A phenylalanine on a helix, flanked in sequence by a proline and two cysteines, marks the site examined here on a glutaredoxin domain-containing protein from Atribacterota. The binder was a 126-residue nanobody. All structures and effects on binding came from calculation rather than experiment.

Target: MKKIMLYALSTCPFCTMAKKYFTNHQIAYESVDVDLLKEEEKEKAISEVQKISGRRAFPVIVIDDEVIVGYDELRIKEVLER

Starting nanobody: QVQLVESGGGLVQAGDSLRLSCAASGRTFSNKTMAWFRQAPGKEREFVAAIVVRFGTTYYADSVRGRFTISKDNAKNTVNLRMNSLKSEDTAIYYCAASNLNAIYLDYEESDFDYWGQGTQVTVSS

In silico complex, binder last:
């Protein structure tokens, strides 16, 4: 099974689409709604997102060692099928 | 493959209104976020306004909030910037920009955008 982490904002519709994709396909994943974290943890999460993706944008989807910035269904499917 | 063409710039008086338009064209028009940036003489290009095309969500720089309105016309494939209560400090070249990411940005920066227009000059005289 691939290890999946989703960095999200609770109010972001593209993040909701990513969660629905994983849920609808019965794919296990971990997620964090960065905007709901306490201030210190939020700053660390934003810094990590920028480090791994080069941007302060959401969602960021990490599948094993692959980083997908934004909701890209074709890219997600492609990476999952490797 | 995406081309952006700005129009509507010109010379106006302080207090006037002006409407900029940005036409997007290409193989498939699928831009996810469209934005306006501006560059005054001797300054770096700065964010003005953005719209997330799919949801119509808008974002503004503090310096223009309440005076400028970004909007989208899906039928014409255009994004417009209505600029009210213009000031001399609004004098700049205004650039239309677009991004292909299905994403929400914490801060809109020049590096977040993949496509740029040639710019249209807005000059506000006192």
């Amino acid at each position: 099974m691939k290890k999946i982490m989703l960095y999200a904002l609770s109010t972001c519709p593209f993040c909701t689409m990513a969660k629905k994709y994983f849920t609808n396909h019965q794919i296990a994943y971990e997620s964090v709604d960065v905007d709901l974290l306490k201030e210190e943890e939020k700053e660390k999460a934003i810094s990590e997102v920028q480090k791994i993706s080069g941007r302060r944008a959401f969602p960021v989807i990490v599948i094993d060692d692959e980083v997908i910035v934004g909701y890209d269904e074709l890219r997600i499917k492609e990476v999952l099928e490797r | 493959q995406v081309q952006l063409v700005e129009s509507g710039g010109g010379l106006v008086q302080a207090g006037d209104s002006l409407r900029l338009s940005c036409a997007a064209s290409g193989r498939t028009f699928s831009n996810k976020t469209m934005a306006w940036f501006r560059q005054a003489p001797g300054k770096e290009r700065e964010f003005v306004a953005a719209i997330v095309v799919r949801f119509g969500t808008t974002y503004y720089a503090d310096s223009v909030r309440g005076r400028f309105t970004i909007s989208k016309d899906n039928a014409k494939n255009t994004v417009n910037l209505r600029m009210n209560s213009l000031k001399s400090e609004d004098t700049a070249i205004y650039y239309c920009a677009a991004s292909n990411l299905n994403a929400i940005y914490l801060d809109y920066e020049e590096s977040d955008f993949d496509y740029w227009g040639q710019g249209t000059q807005v000059t506000v005289s006192s």

Residues are numbered sequentially along each chain, not by an antibody scheme, and belong to the nanobody unless marked as the target's. Initially, CDR2 lay against target P13, F14 and M17, while CDR3 formed backbone hydrogen bonds with target R56, F58 and Y71. Each design was built on and compared with the template, the best sequence up to that point.

Design 1 made the replacements R54L in CDR2 and L101V in CDR3, where the old side chains rested on target M17 and R55, respectively. Predicted binding was essentially unchanged, and the template stayed. Both new residues only grazed the target, suggesting that neither original contact mattered much.

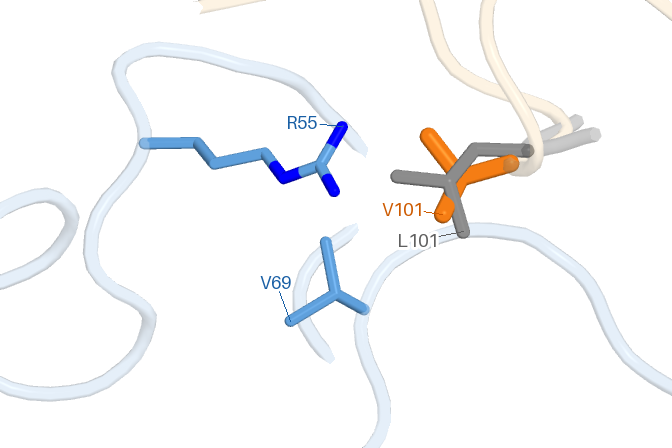
L101V is shown near target R55 and V69, with the old side chain gray, the new one orange and target residues blue. Throughout, dashed lines are the polar contacts of just the one model drawn; the text counts only contacts that most of the models share.

Design 2 combined I104V and Y105W in CDR3. I104 had packed against target C12 and F14, while Y105 hydrogen-bonded to target R55 and lay on A57. Predicted binding was stronger, and this became the template. V104 kept target C12 and a backbone bond to F58, and W105 covered target R56 and A57. V52 and T57 reached target P13, so closer seating of CDR2 may have helped.

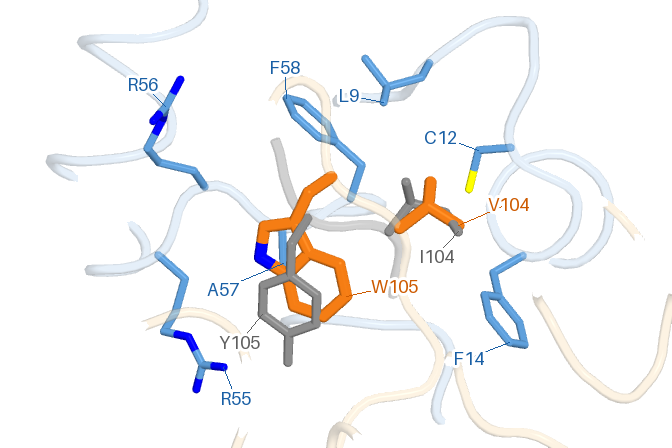
I104V and Y105W are shown with target C12, F14 and R55 to F58.

Design 3 introduced R54Y, L101F, A103P and D114T. The first three positions had touched the target lightly, and D114 had no steady contact. Predicted binding fell sharply. F101 gained target F14 and P103 met target A57, but N102 lost its backbone-to-backbone bond with target Y71. Proline may have strained the loop, although no replacement was tested alone.

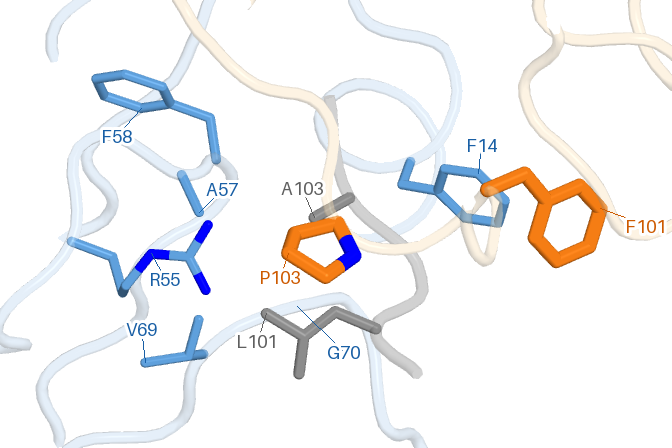
A103P and L101F are shown with target F14, A57 and neighboring residues.

Design 4 paired V52I, at a residue lying on target P13 and F14, with W105Y, at one covering target R56 and A57. Predicted binding held level, so the template remained. I52 kept both contacts and Y105 kept target A57, suggesting room for these conservative exchanges.

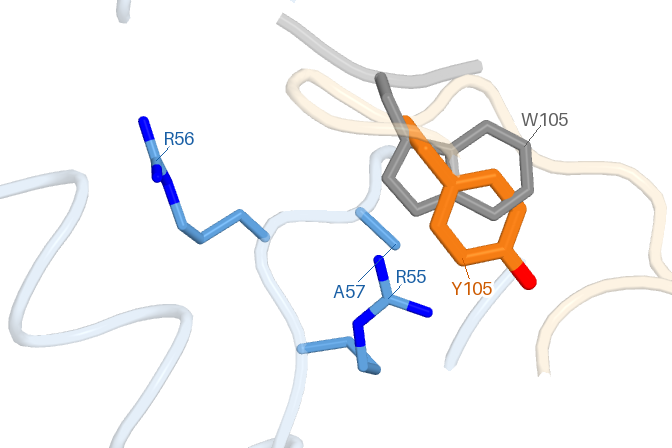
W105Y is shown beside target R55, R56 and A57.

Design 5 carried L101E, N102Y, V104W and D107E. L101 had been peripheral, N102 bonded to target Y71, V104 touched target C12, and D107 formed a salt bridge with target R56. Predicted binding was much weaker, and no reliable pose emerged. Tryptophan may have been too bulky at 104, but the cause could not be traced.

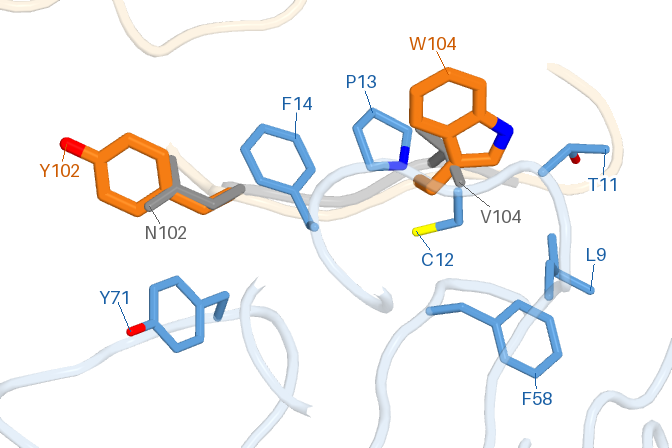
V104W and N102Y are shown with target C12, F14, F58 and Y71.

Design 6 made V52I, R54Y, V104Y and L106Y. The old residues had met target P13 and F14, M17 (faintly), C12, and L9, K42 and I46, respectively. The result was weaker predicted binding. Y104 spread across target C12, P13 and F14, and Y106 met target I46 and R56. However, positions 52 and 57 lost target P13, perhaps because the ring at 104 displaced CDR2.

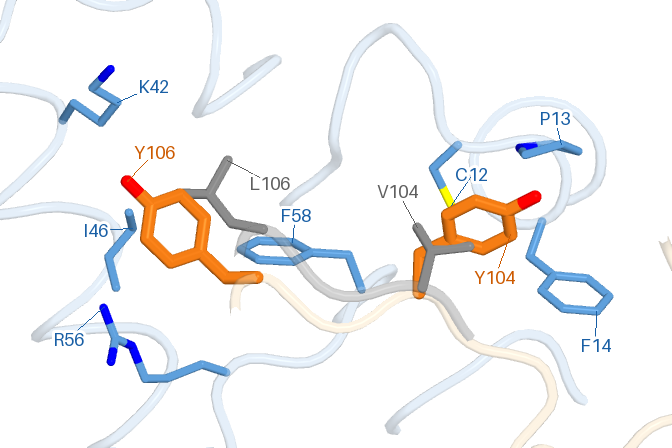
V104Y and L106Y are shown with target C12, P13, F14, I46 and R56.

Design 7 used V104G and E109R, removing a side chain from target C12 and reversing a charge paired with target R56. Predicted binding strengthened, and both replacements entered the template. G104 retained the backbone bond to target F58, which needs no side chain. R109 packed on target R56 despite their like charges, while D112 formed a salt bridge with that arginine, possibly compensating.

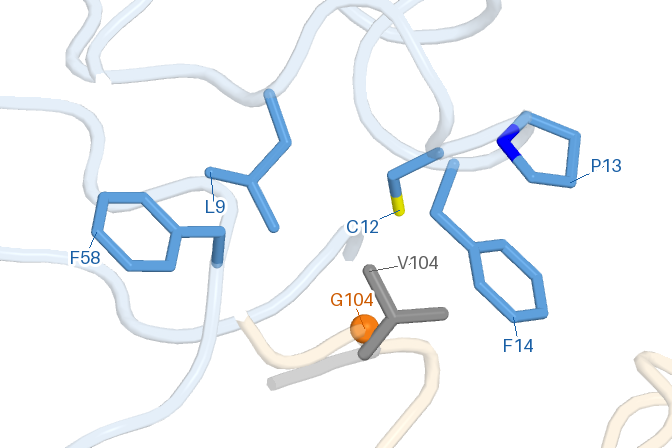
V104G is shown near target C12, F14 and F58.

Design 8 introduced R54N, F55L, L101M and N102D. R54 had touched target M17, F55 covered target P13, F14 and M17, L101 was marginal, and N102 engaged target F14 and Y71. There was little change in predicted binding, and the template was kept. L55 held target P13 and M17, and M101 reached target A57 and V69. D102 preserved the backbone-to-backbone bond but lost the second bond to target Y71, which thus seemed dispensable.

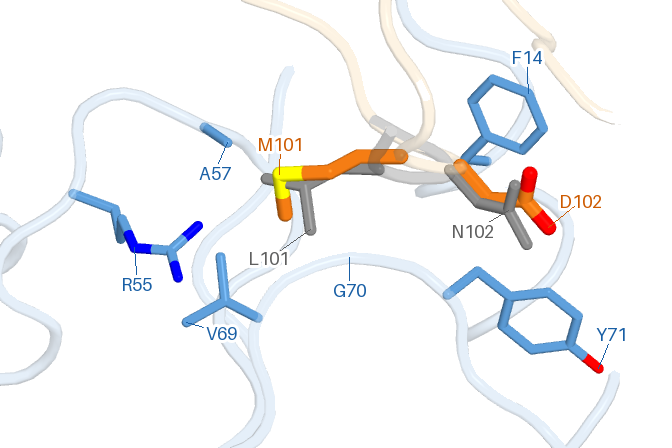
N102D and L101M are shown with target F14, A57, V69 and Y71.

Design 9 combined N102L and G104Y, at the residues bonded to the backbones of target Y71 and F58. Predicted binding became far weaker. Both backbone pairings survived, but Y104 again lay on target P13, and V52 lost that contact. Crowding was a plausible cause, though the leucine may also have contributed.

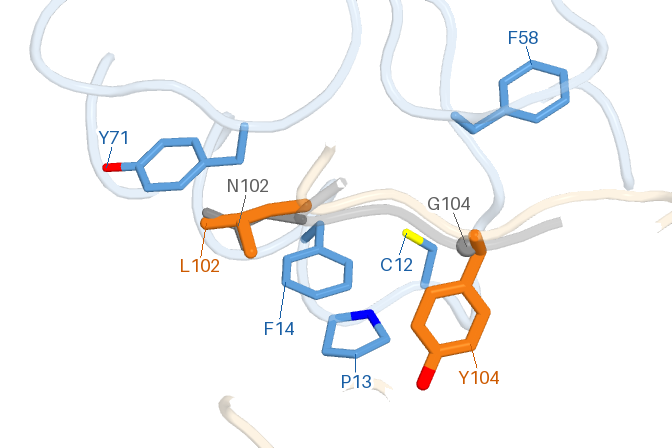
N102L and G104Y are shown with target C12, P13, F14, F58 and Y71.

Design 10 made L101K, G104V, W105Y and Y108W. L101 had only brushed the target, G104 bonded to target F58, W105 covered target R56 and A57, and Y108 made no steady contact. Stronger predicted binding made this the new template. V104 packed on target C12 and F14, Y105 lay on target R55 and A57, and L106 regained a backbone bond to target R56. K101 and W108 made little or no contact, so the gain may have come from a better-seated central loop.

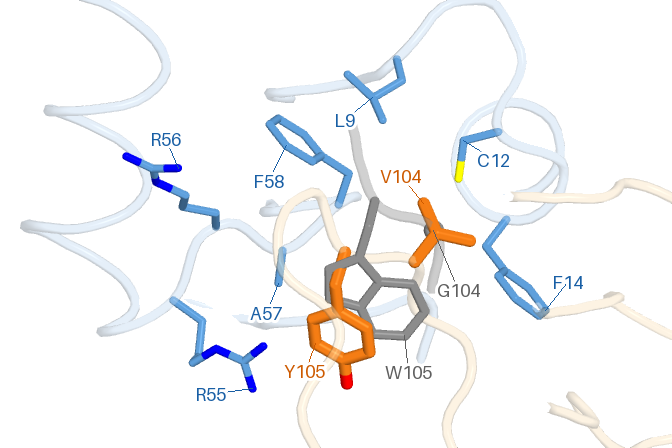
G104V and W105Y are shown with target C12, F14 and R55 to F58.

Design 11 paired K101Q, at a residue just reaching target F14, with N102Y, at one engaging target F14 and Y71. Predicted binding was comparable, leaving the template in place. Y102 maintained the backbone pairing and extended to target M17. Position 102 could apparently accommodate a ring, so this replacement alone was unlikely to explain design 5.

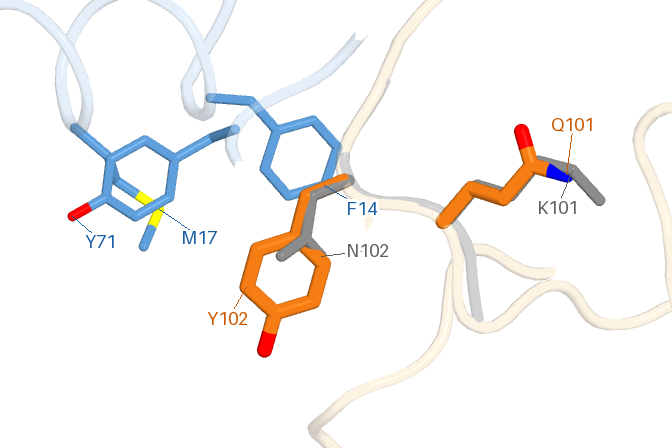
N102Y and K101Q are shown with target F14, M17 and Y71.

Design 12 carried Y105L and L106T. Y105 had rested on target R55 and A57, and L106 on target I46, R56 and F58. A large drop in predicted binding followed. L105 kept only target A57, while T106 touched target L9 and F58 but lost I46 and R56. The smaller side chains probably covered this surface less well.

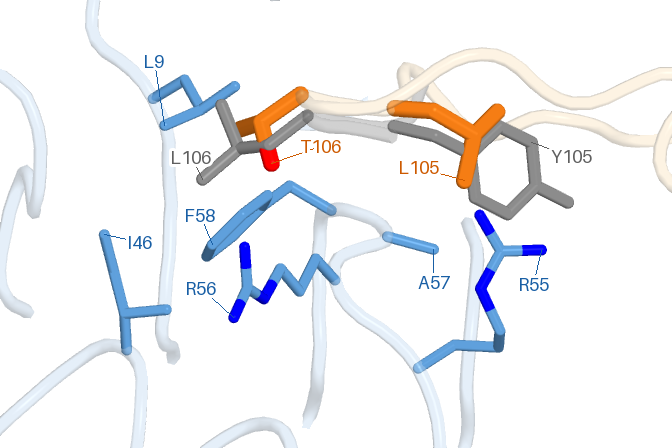
L106T and Y105L are shown with target L9, I46 and R55 to F58.

Design 13 introduced V52F, at the contact with target P13 and F14, and N102I, at the contact with target F14 and Y71. Predicted binding weakened greatly. Those contacts persisted, and I102 added target G70 and D72, so the contacts did not explain the loss. Bulk at 52 or branching near the backbone at 102 may have been unfavorable.

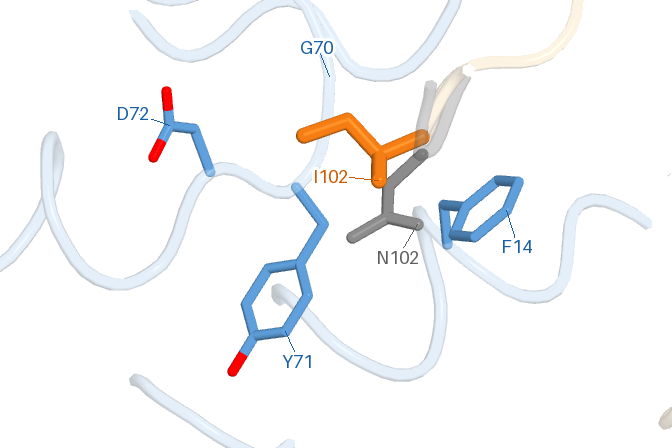
N102I is shown with target F14, G70, Y71 and D72.

Design 14 made V52K and T57I in CDR2, where both residues packed on target P13. Predicted binding was considerably weaker. K52 retained only target F14, I57 had no stable contact, and F55 left target M17. A long, charged side chain probably suited this nonpolar patch poorly, although its effect was not separated from that of T57I.

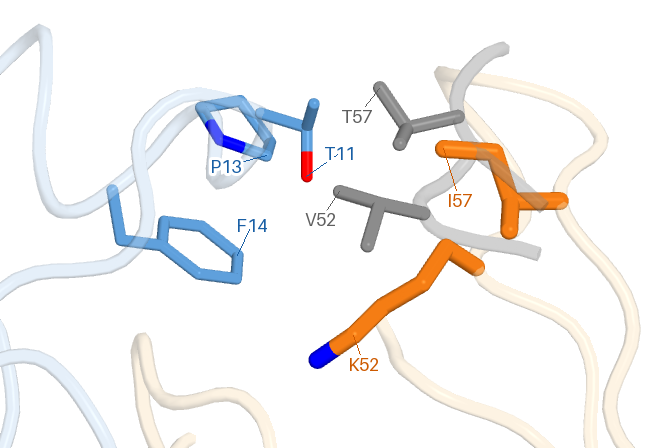
V52K and T57I are shown with target T11, P13 and F14.

Design 15 combined R54I, N102S, Y105A and D107Y. R54 had skimmed target M17, N102 bonded to target Y71, Y105 covered target R55 and A57, and D107 formed a salt bridge with target R55. Predicted binding declined steeply. S102 kept the backbone pairing, but A105 and Y107 made only glancing contacts, and L106 lost target R56 and F58. Removing both ring and charge likely loosened this segment.

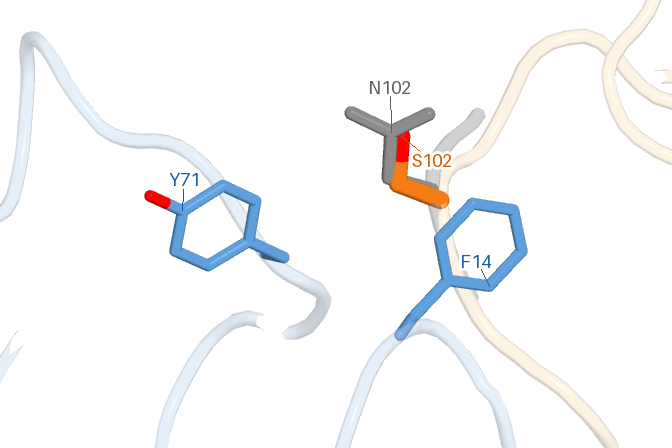
N102S is shown beside target F14 and Y71.

Design 16 used Y105R and L106Y, replacing the ring on target R55 and A57 and the leucine on target I46, R56 and F58. It gave much weaker predicted binding. R105 lay on target R56 and A57, while Y106 met target K42 and I46 without the backbone bond to R56. D107 lost its salt bridge, suggesting that the disturbance had spread along the loop.

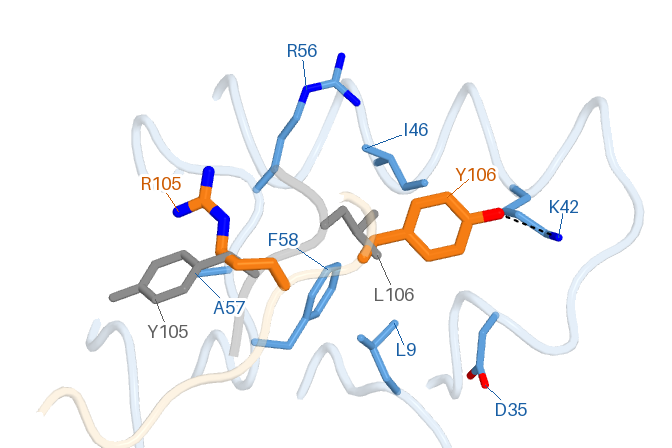
L106Y and Y105R are shown with target K42, I46, R56, A57 and F58.

Design 17 made T33R in CDR1, Y59M in CDR2, V104N and L106K. T33 and Y59 had lightly touched the region from target T11 to F14, while V104 packed on target C12 and F14, and L106 on target I46, R56 and F58. Predicted binding was far weaker, with no dependable pose. Putting polar groups at two hydrophobic contacts was one possible cause.

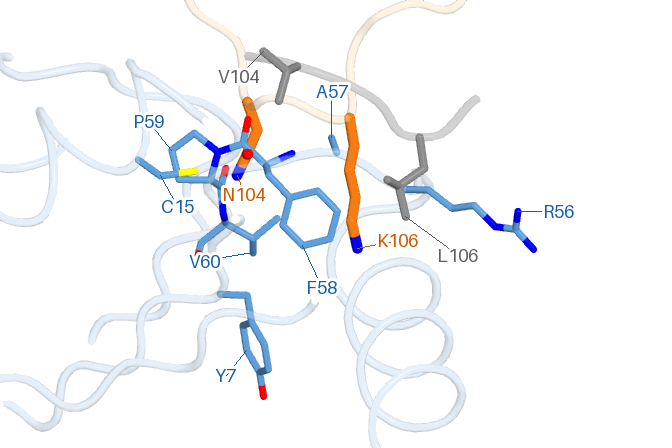
V104N and L106K are laid onto the template's pose near target R56, A57, F58 and P59.

Design 18 paired V104Y, at the contact with target C12 and F14, with Y105G, at the contact with target R55 and A57. Predicted binding dropped substantially. Y104 again reached target P13, which T57 lost, and G105 left target A57 scarcely covered. Crowding at one position and lost packing at the next could both have contributed.

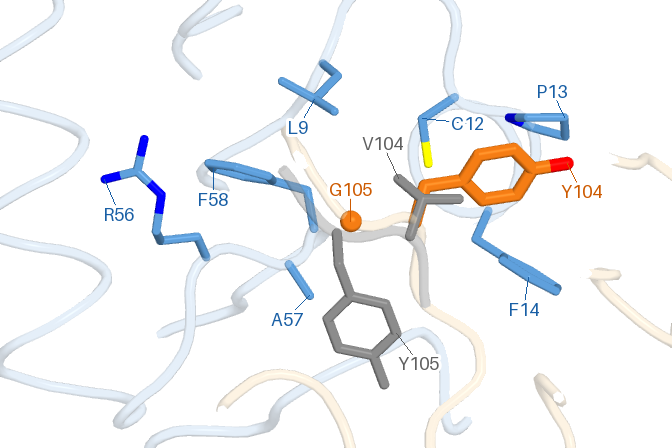
V104Y and Y105G are shown with target C12, P13, F14, R56 and A57.

Design 10 was the best overall, with a confidently modelled interface and much stronger predicted binding than the start. Its net replacements were L101K, I104V, Y108W and E109R.

Final nanobody: QVQLVESGGGLVQAGDSLRLSCAASGRTFSNKTMAWFRQAPGKEREFVAAIVVRFGTTYYADSVRGRFTISKDNAKNTVNLRMNSLKSEDTAIYYCAASNKNAVYLDWRESDFDYWGQGTQVTVSS

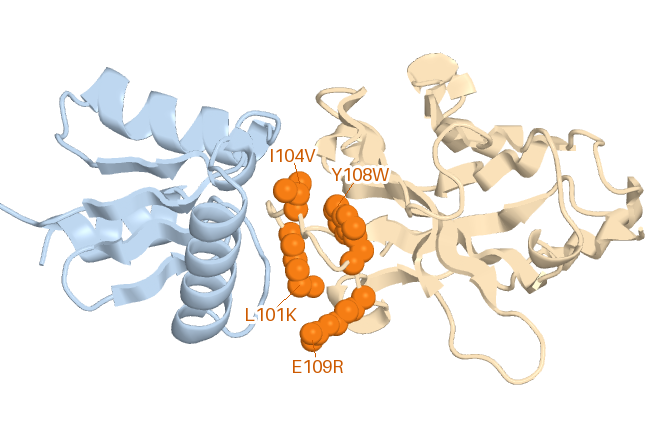
The final complex is shown with the target pale blue, the binder pale orange and the side chains differing from the start as orange spheres.

The predictions favored a CDR3 whose backbone at 102, 104 and 106 paired with target Y71, F58 and R56. They favored valine or glycine at 104, tyrosine or tryptophan at 105 over target A57, and leucine at 106 against target I46 and F58. D107 and D112 supplied negative charge beside the target's arginines. In CDR2, valine or isoleucine at 52, phenylalanine or leucine at 55, and threonine at 57 suited the patch formed by target P13, F14 and M17. Positions 54 and 101 were more permissive, and 102 accepted asparagine, aspartate or tyrosine.

Although they were always tested with other replacements, the features associated with weaker predicted binding were a ring at 104, a nonaromatic residue at 105, loss of leucine at 106, lysine or phenylalanine at 52, and leucine or isoleucine at 102.